# Substitutions in a minibinder against dipicolinate synthase

The target was dipicolinate synthase from Bacillota.

Target sequence: MGEKINSHIPNAVPTAEGAIEIAITETPFTIHGSKSLVLGYGKIGKILSKDLYALGAQTYVEARKYADLAMIEGHGYEPLPLDNLKDHIHEFDIIFNTIPSLILDDEILTKVKKDALIIDLASKPGGIDFDAAKAYGLKVIWALSLPGKIAPVSSGAIIKDTIMNIIKELGV

Starting binder sequence: MTLDELQDEMADTSQRLLEKIKNNDGSSDSLDDIEELYRELKRLVDEFIYYGKEEGVYDEYVVDYYEDILEDAEEILKAAA

The two are predicted to dock like this:
């Protein structure tokens, strides 16, 4: 019945909860009613999407595979194919990235809402062109899983050790 | 090569592979490009797994991401064989 490997240490759960804590702390509005985008539908993306949806967000999930998009839609989330990302990225109040490869490049970042919050949950190199985001005045928080390291955030947004401490305290 | 440099190479190689998958027209040139990038990414991921486990810093989410891409490439290459 149960999955083998790593069923005992679900690092994705504390990571998703930490991401939501950052979103609540760093935005002036509720998760409820927000247009929230999750980039990637892996272990972290699945848990995060479910949590956002349960909080009442308009939950969008980006994926490249048709099978994932079908699953996303089946859960009641709004599927967003990778090819459509550029045309829709301007709609989102909060963007969570779980993809450890560049997905929000210079071009896409020009289309992000000026007051959106971007939270990158992926390991190095992350999924965001952080230099471009800084140049465009976007608020980006890179919540690295690596101990003792928080990457700089553009436009003077505060980079905090808080999520790393929460992850450590929860045993990740 | 450091684990950081290895992750950079995996990210770059996977982006190239995904682009080739997206633009695949079924020609032998297209399939050869996919196979070449598949083999390179597989080598990098195998190395990342090995050193991650040796150094006690294995990152299953990174591995899961790249293995999913490798599986897509495998399906294309097997279907063409």

All structures and binding outcomes described here were computed, and none rests on experimental measurement.

## Candidate 1

Glutamate in place of the binder's Ala11, phenylalanine in place of Glu60, and tryptophan in place of both Tyr61 and Tyr65 made predicted binding much weaker. Phe60 could not sustain the salt bridge to target Lys43, Trp61 lost target Asn11, Ala12 and Lys43, and Glu11 left target Pro125. Trp65 kept its predecessor's partners, but the binder shifted, perhaps to accommodate the added bulk. The starting design remained the current lead.

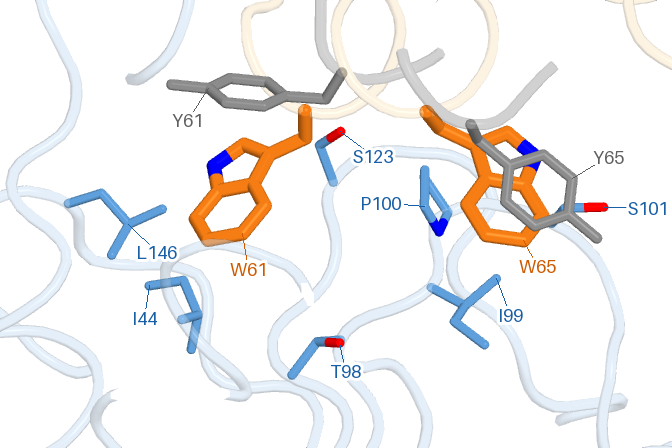
Tryptophan in place of Tyr61 and Tyr65 near target Ile44 and Pro100, with old side chains gray, new ones orange and target residues blue. Each close-up shows one of several predicted models, with close polar atoms joined by dashes; the text goes by what most predictions agree on, which may be fewer bonds.

## Candidate 2

As a result of asparagine in place of Gln15 and alanine in place of Glu19, predicted affinity increased. The shorter amide preserved hydrogen bonds to the target's Ser101 and Leu102 backbone, while position 19 had no stable contact before or after. Binder Gln7 now rested against target Lys124 and Tyr65 hydrogen-bonded to target Ser101, suggesting a closer fit. Both substitutions were carried forward.

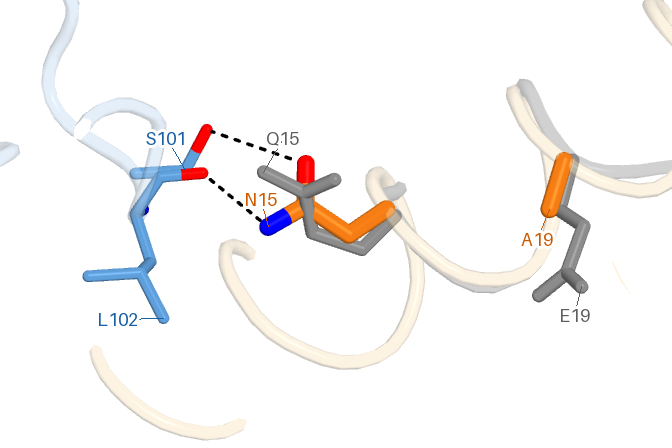
Asparagine in place of Gln15 and alanine in place of Glu19, with target Ser101 and Leu102.

## Candidate 3

In terms of predicted binding, tryptophan in place of both Leu18 and Asp68 was a large step backward from the current lead. No reliable complex emerged. Leu18 had lain against target Arg64, and Asp68 had paired with target Arg64 and Lys65, so bulky neutral rings probably suited this basic patch poorly.

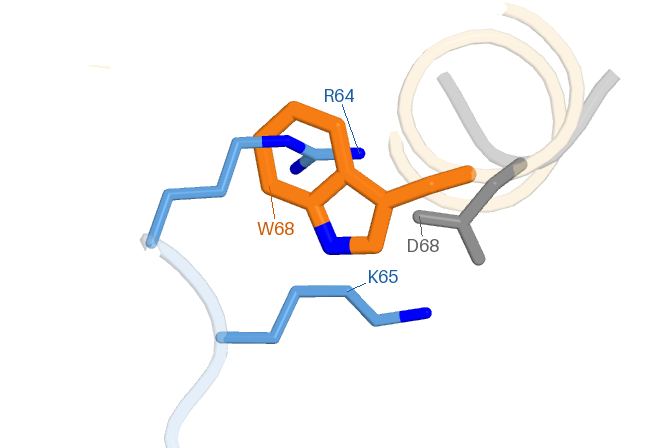
Tryptophan in place of Asp68, superimposed on the earlier pose beside target Arg64 and Lys65.

## Candidate 4

Following the introduction of phenylalanine in place of Tyr66 and glutamate in place of Ile69, predicted binding was greatly reduced. Tyr66 had contacted target Pro100, and Ile69 had grazed target Arg64. The variant could not be placed with confidence, and those earlier contacts did not explain the loss.

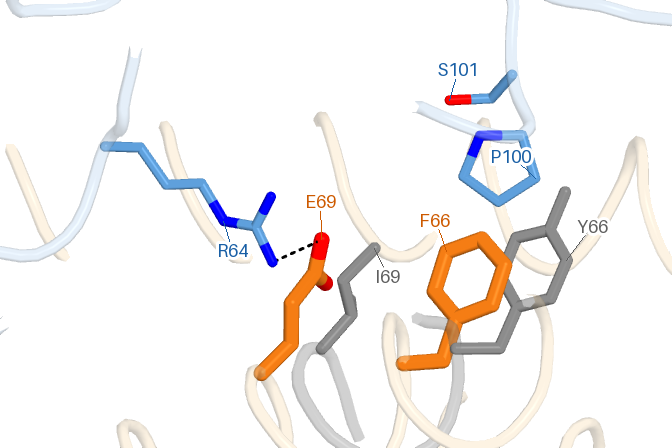
Phenylalanine in place of Tyr66 and glutamate in place of Ile69, with target Arg64 and Pro100.

## Candidate 5

Due to aspartate in place of Gln7 and methionine in place of Ile69, the modelled interaction was severely undermined. Gln7 had hydrogen-bonded to the backbone of target Lys124, which aspartate, shorter and lacking an amide donor, apparently could not do. Position 69 stayed marginal, while binder Asn15 and Tyr66 lost their respective holds on target Leu102 and Pro100.

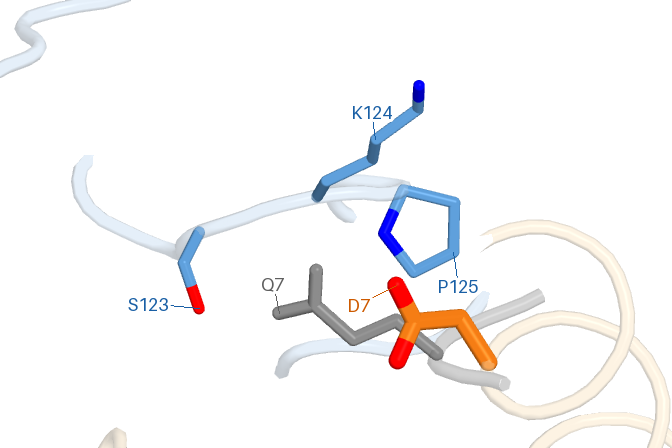
Aspartate in place of Gln7, with target Lys124 and Pro125.

## Candidate 6

The effect of glycine in place of Lys22, arginine in place of Tyr61, alanine in place of Val62 and valine in place of Ile69 was a large reduction in predicted binding. Gly22 gave up the salt bridge to target Asp83, and Ala62 no longer reached target Pro100. Of the tyrosine's partners, Arg61 retained only target Ile44. The binder moved, and Arg61's new hydrogen bond to the target's Leu121 backbone seemingly offered little compensation.

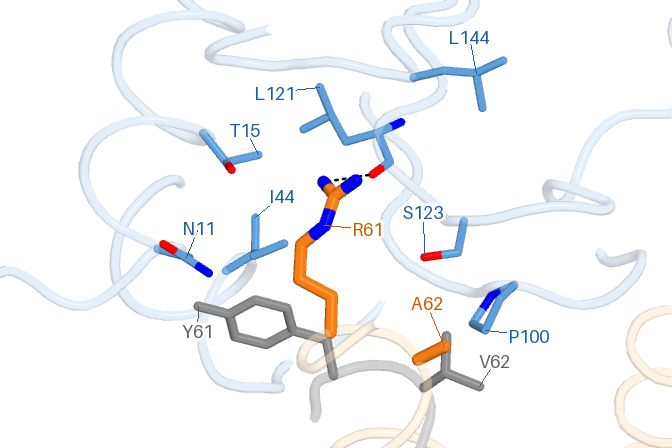
Arginine in place of Tyr61 and alanine in place of Val62, with target Ile44, Pro100 and Leu121.

## Candidate 7

Valine in place of Ala11, lysine in place of Leu18, arginine in place of Lys22 and tyrosine in place of Asp72 made predicted binding much weaker. The binding mode was uncertain. Branched valine may have crowded target Ser101 and Pro125, while adding a positive charge and removing an acid near target Arg64 probably worsened the electrostatic match.

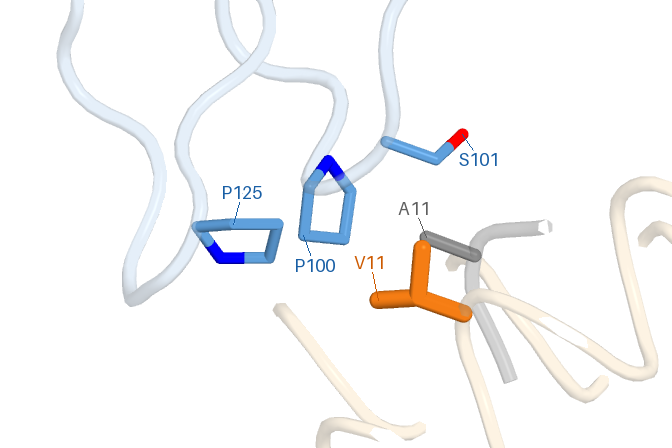
Valine in place of Ala11, with target Ser101 and Pro125.

## Candidate 8

As a result of asparagine in place of Ser14 and tyrosine in place of Asp72, computed affinity decreased sharply. Tyr72 still touched target Arg64 and Lys65 but could not form the aspartate's salt bridges. Asn14 gained a hydrogen bond to target Ser101, yet the repositioned binder also lost ion pairs with target Asp83 and Lys43. The lost charge pairing appeared to outweigh the new hydrogen bonding.

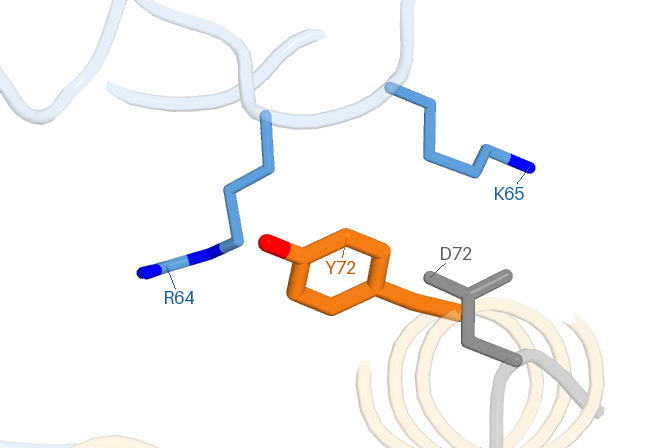
Tyrosine in place of Asp72, with target Arg64 and Lys65.

## Candidate 9

In terms of predicted binding, glutamate in place of both Asp4 and Asp68, arginine in place of Ser14 and isoleucine in place of Tyr65 were a major setback. No dependable pose was obtained. Removing the ring that had covered target Ile99 and Pro100 was a plausible cause, though inseparable from the other substitutions.

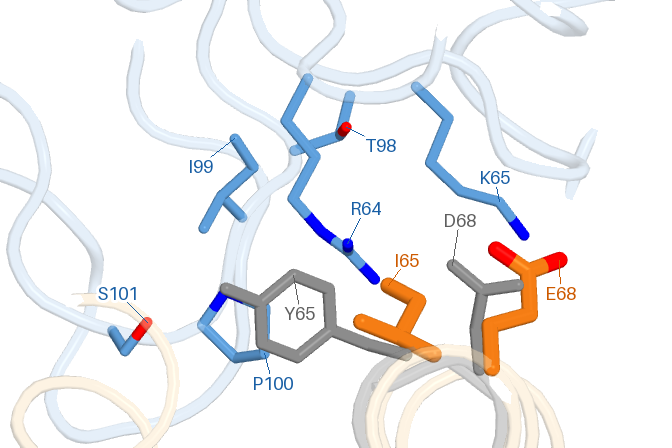
Isoleucine in place of Tyr65 and glutamate in place of Asp68, overlaid on the earlier pose with target Arg64, Lys65 and Pro100.

## Candidate 10

Following the introduction of histidine in place of Tyr66 and valine in place of Ile69, predicted binding was enhanced. His66 only brushed target Pro100, as Val69 did target Arg64, so the smaller side chains may have helped by letting the binder settle differently. In the shifted pose, the hydrogen bond to target Ser101 from binder Tyr65 gave way to one from the Ala11 backbone, and binder Glu71 paired with target Lys65. This candidate became the current lead.

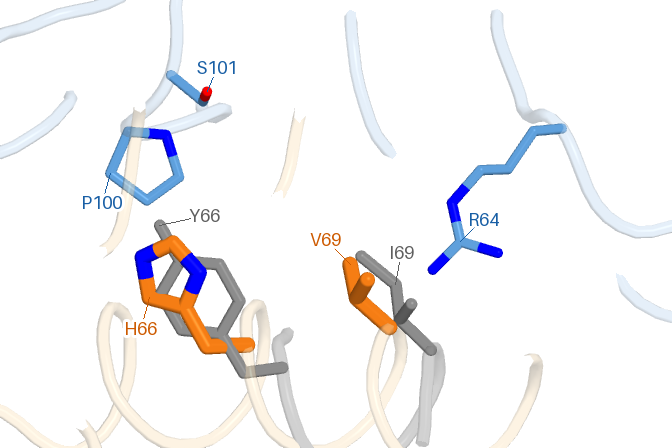
Histidine in place of Tyr66 and valine in place of Ile69, with target Arg64 and Pro100.

## Candidate 11

Due to glutamate in place of Gln7 and glutamine in place of Glu71, the modelled interaction was greatly undermined. Glu7 lay against target Lys124 without the backbone hydrogen bond, and neutral Gln71 lost the salt bridge to target Lys65. Since size hardly changed, the placement of amide and acid probably mattered.

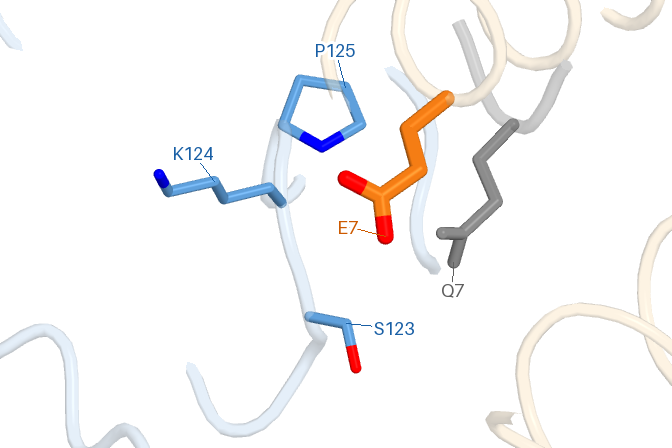
Glutamate in place of Gln7, with target Ser123, Lys124 and Pro125.

## Candidate 12

The effect of glutamate in place of both Asp4 and Asp64, threonine in place of Asn15 and leucine in place of Lys22 was a reduction in predicted binding. Glu4 kept the ion pair with target Lys124, whereas Glu64 exchanged the one with target Lys43 for packing and a backbone hydrogen bond. Thr15 missed the target's Leu102 backbone, and Leu22 could not pair with target Asp83. Any of these losses could have contributed.

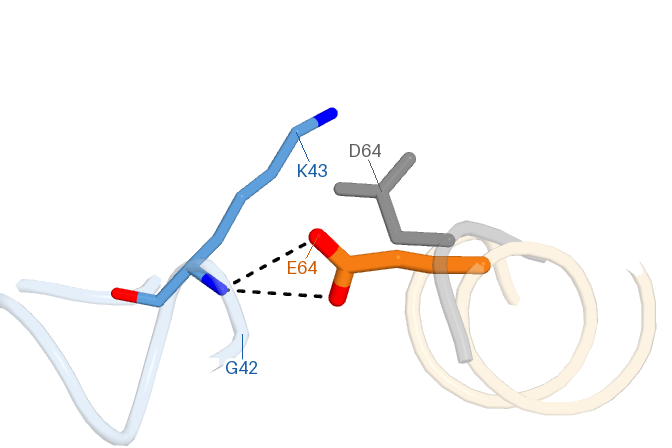
Glutamate in place of Asp64, with target Gly42 and Lys43.

## Candidate 13

Aspartate in place of Val57 and glutamine in place of Tyr65 made predicted binding much weaker. The binder found no convincing placement. Val57 had been peripheral, whereas Tyr65 had spanned target Ile99, Pro100 and Ser101, making the missing ring the likelier cause.

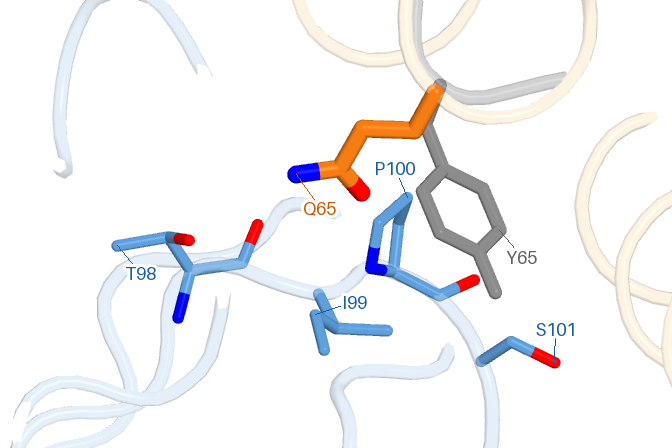
Glutamine in place of Tyr65, superimposed on the earlier pose with target Ile99, Pro100 and Ser101.

## Candidate 14

With alanine in place of Arg39 and glutamate in place of Val57, predicted affinity roughly held. Position 39 never engaged the target steadily, and position 57 lost only glancing contact with target Ser7 and Ile9. Tolerance of an acid here further implicated the loss of Tyr65 in the previous candidate. The current lead was retained.

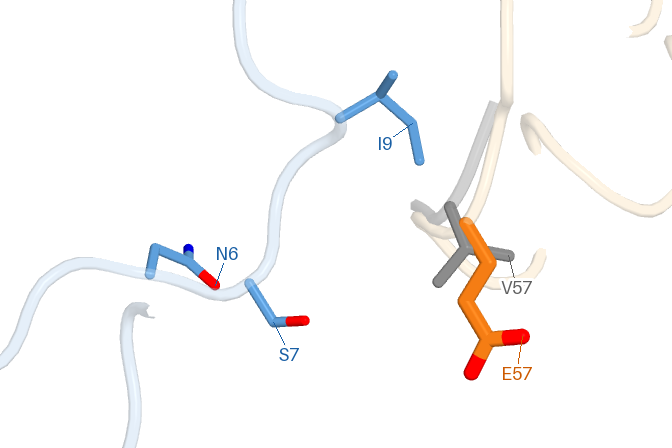
Glutamate in place of Val57, with target Ser7 and Ile9.

## Candidate 15

In terms of predicted binding, leucine in place of Asp4 and glycine in place of Leu18 were a large step backward. Leu4 touched target Lys124 without the former salt bridge, and Gly18 offered no side chain to target Arg64. Glycine may also have destabilized the binder's first helix.

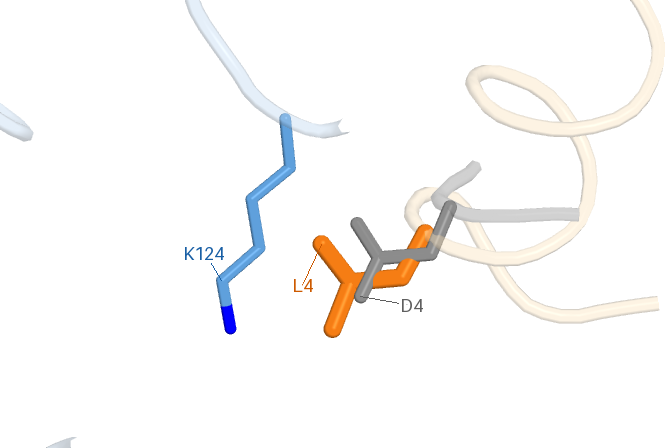
Leucine in place of Asp4, with target Lys124.

## Candidate 16

Following the introduction of glutamine in place of both Ala11 and Glu55, phenylalanine in place of Asn15 and isoleucine in place of Tyr65, predicted binding was greatly reduced. The complex could not be modelled reliably. Binder positions 11, 15 and 65 had converged on target Ser101, where crowding, lost hydrogen bonds and the absent tyrosine ring were all possible causes.

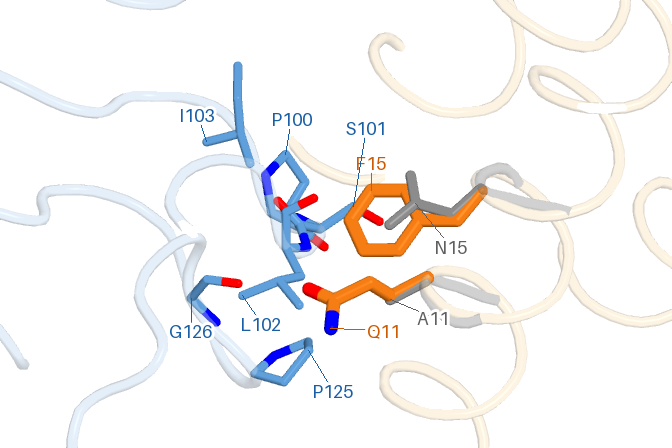
Glutamine in place of Ala11 and phenylalanine in place of Asn15, overlaid on the earlier pose with target Ser101, Leu102 and Pro125.

## Candidate 17

Due to arginine in place of Glu9, serine in place of Glu36, phenylalanine in place of Tyr61 and glycine in place of Ala73, the modelled interaction was reinforced. Of these positions, only 61 contacted the target steadily. Phenylalanine gave up hydrogen bonds to the target's Pro10 and Ala12 backbone but nestled against its Asn11, Ala12, Lys43 and Ile44, suggesting that the hydroxyl was dispensable. The backbone of binder Asp68 also gained a hydrogen bond to target Lys65. All four substitutions were kept, although none could be credited individually.

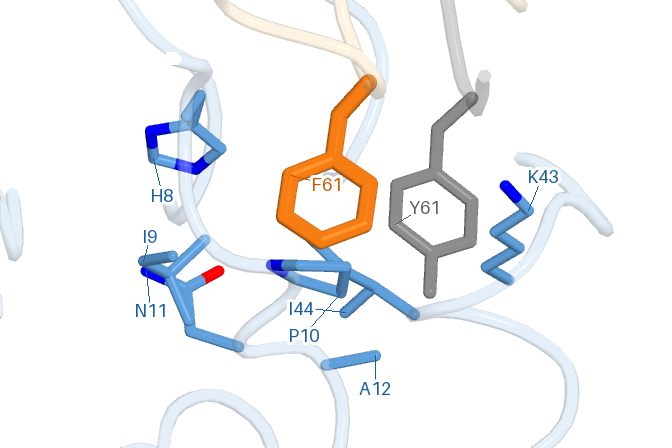
Phenylalanine in place of Tyr61, with target Asn11, Ala12, Lys43 and Ile44.

## What the predictions favored

Candidate 17, which incorporated candidates 2 and 10, was the best overall, with a confidently modelled interface and far better predicted binding than the starting design.

Final binder sequence: MTLDELQDRMADTSNRLLAKIKNNDGSSDSLDDIESLYRELKRLVDEFIYYGKEEGVYDEFVVDYHEDVLEDGEEILKAAA

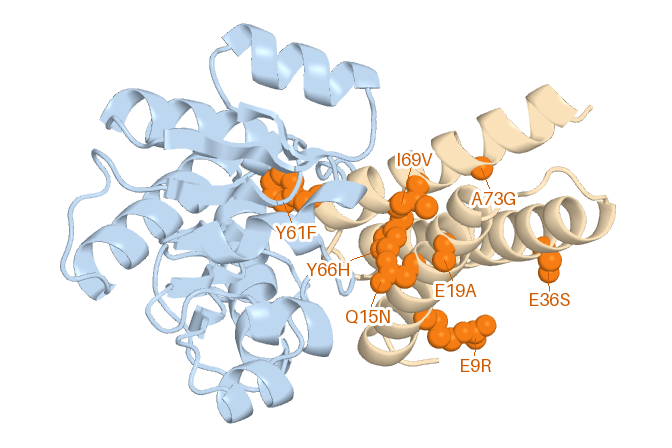
The final complex, with the target pale blue, the binder pale orange and substituted side chains as orange spheres.

Because substitutions came in groups, preferences at single positions remained inferences. The predictions favored an aromatic center, with binder Phe61 against target Ala12 and Ile44, and binder Tyr65 and Val62 over target Pro100. Along the first helix, they favored small Ala11, Leu18 against target Arg64, and amides at positions 7 and 15 to hydrogen-bond with the target backbone. Smaller residues at 66 and 69 were favored as a histidine and valine pair.

Complementary charges surrounded this center. Binder acids at 60 and 64 faced target Lys43, those at 68, 71 and 72 faced the target's Arg64–Lys65 patch, Asp4 met target Lys124, and Lys22 met target Asp83. The predictions disfavored combinations that removed these charges, enlarged position 11, exchanged Gln7 for an acid or stripped the ring from position 65.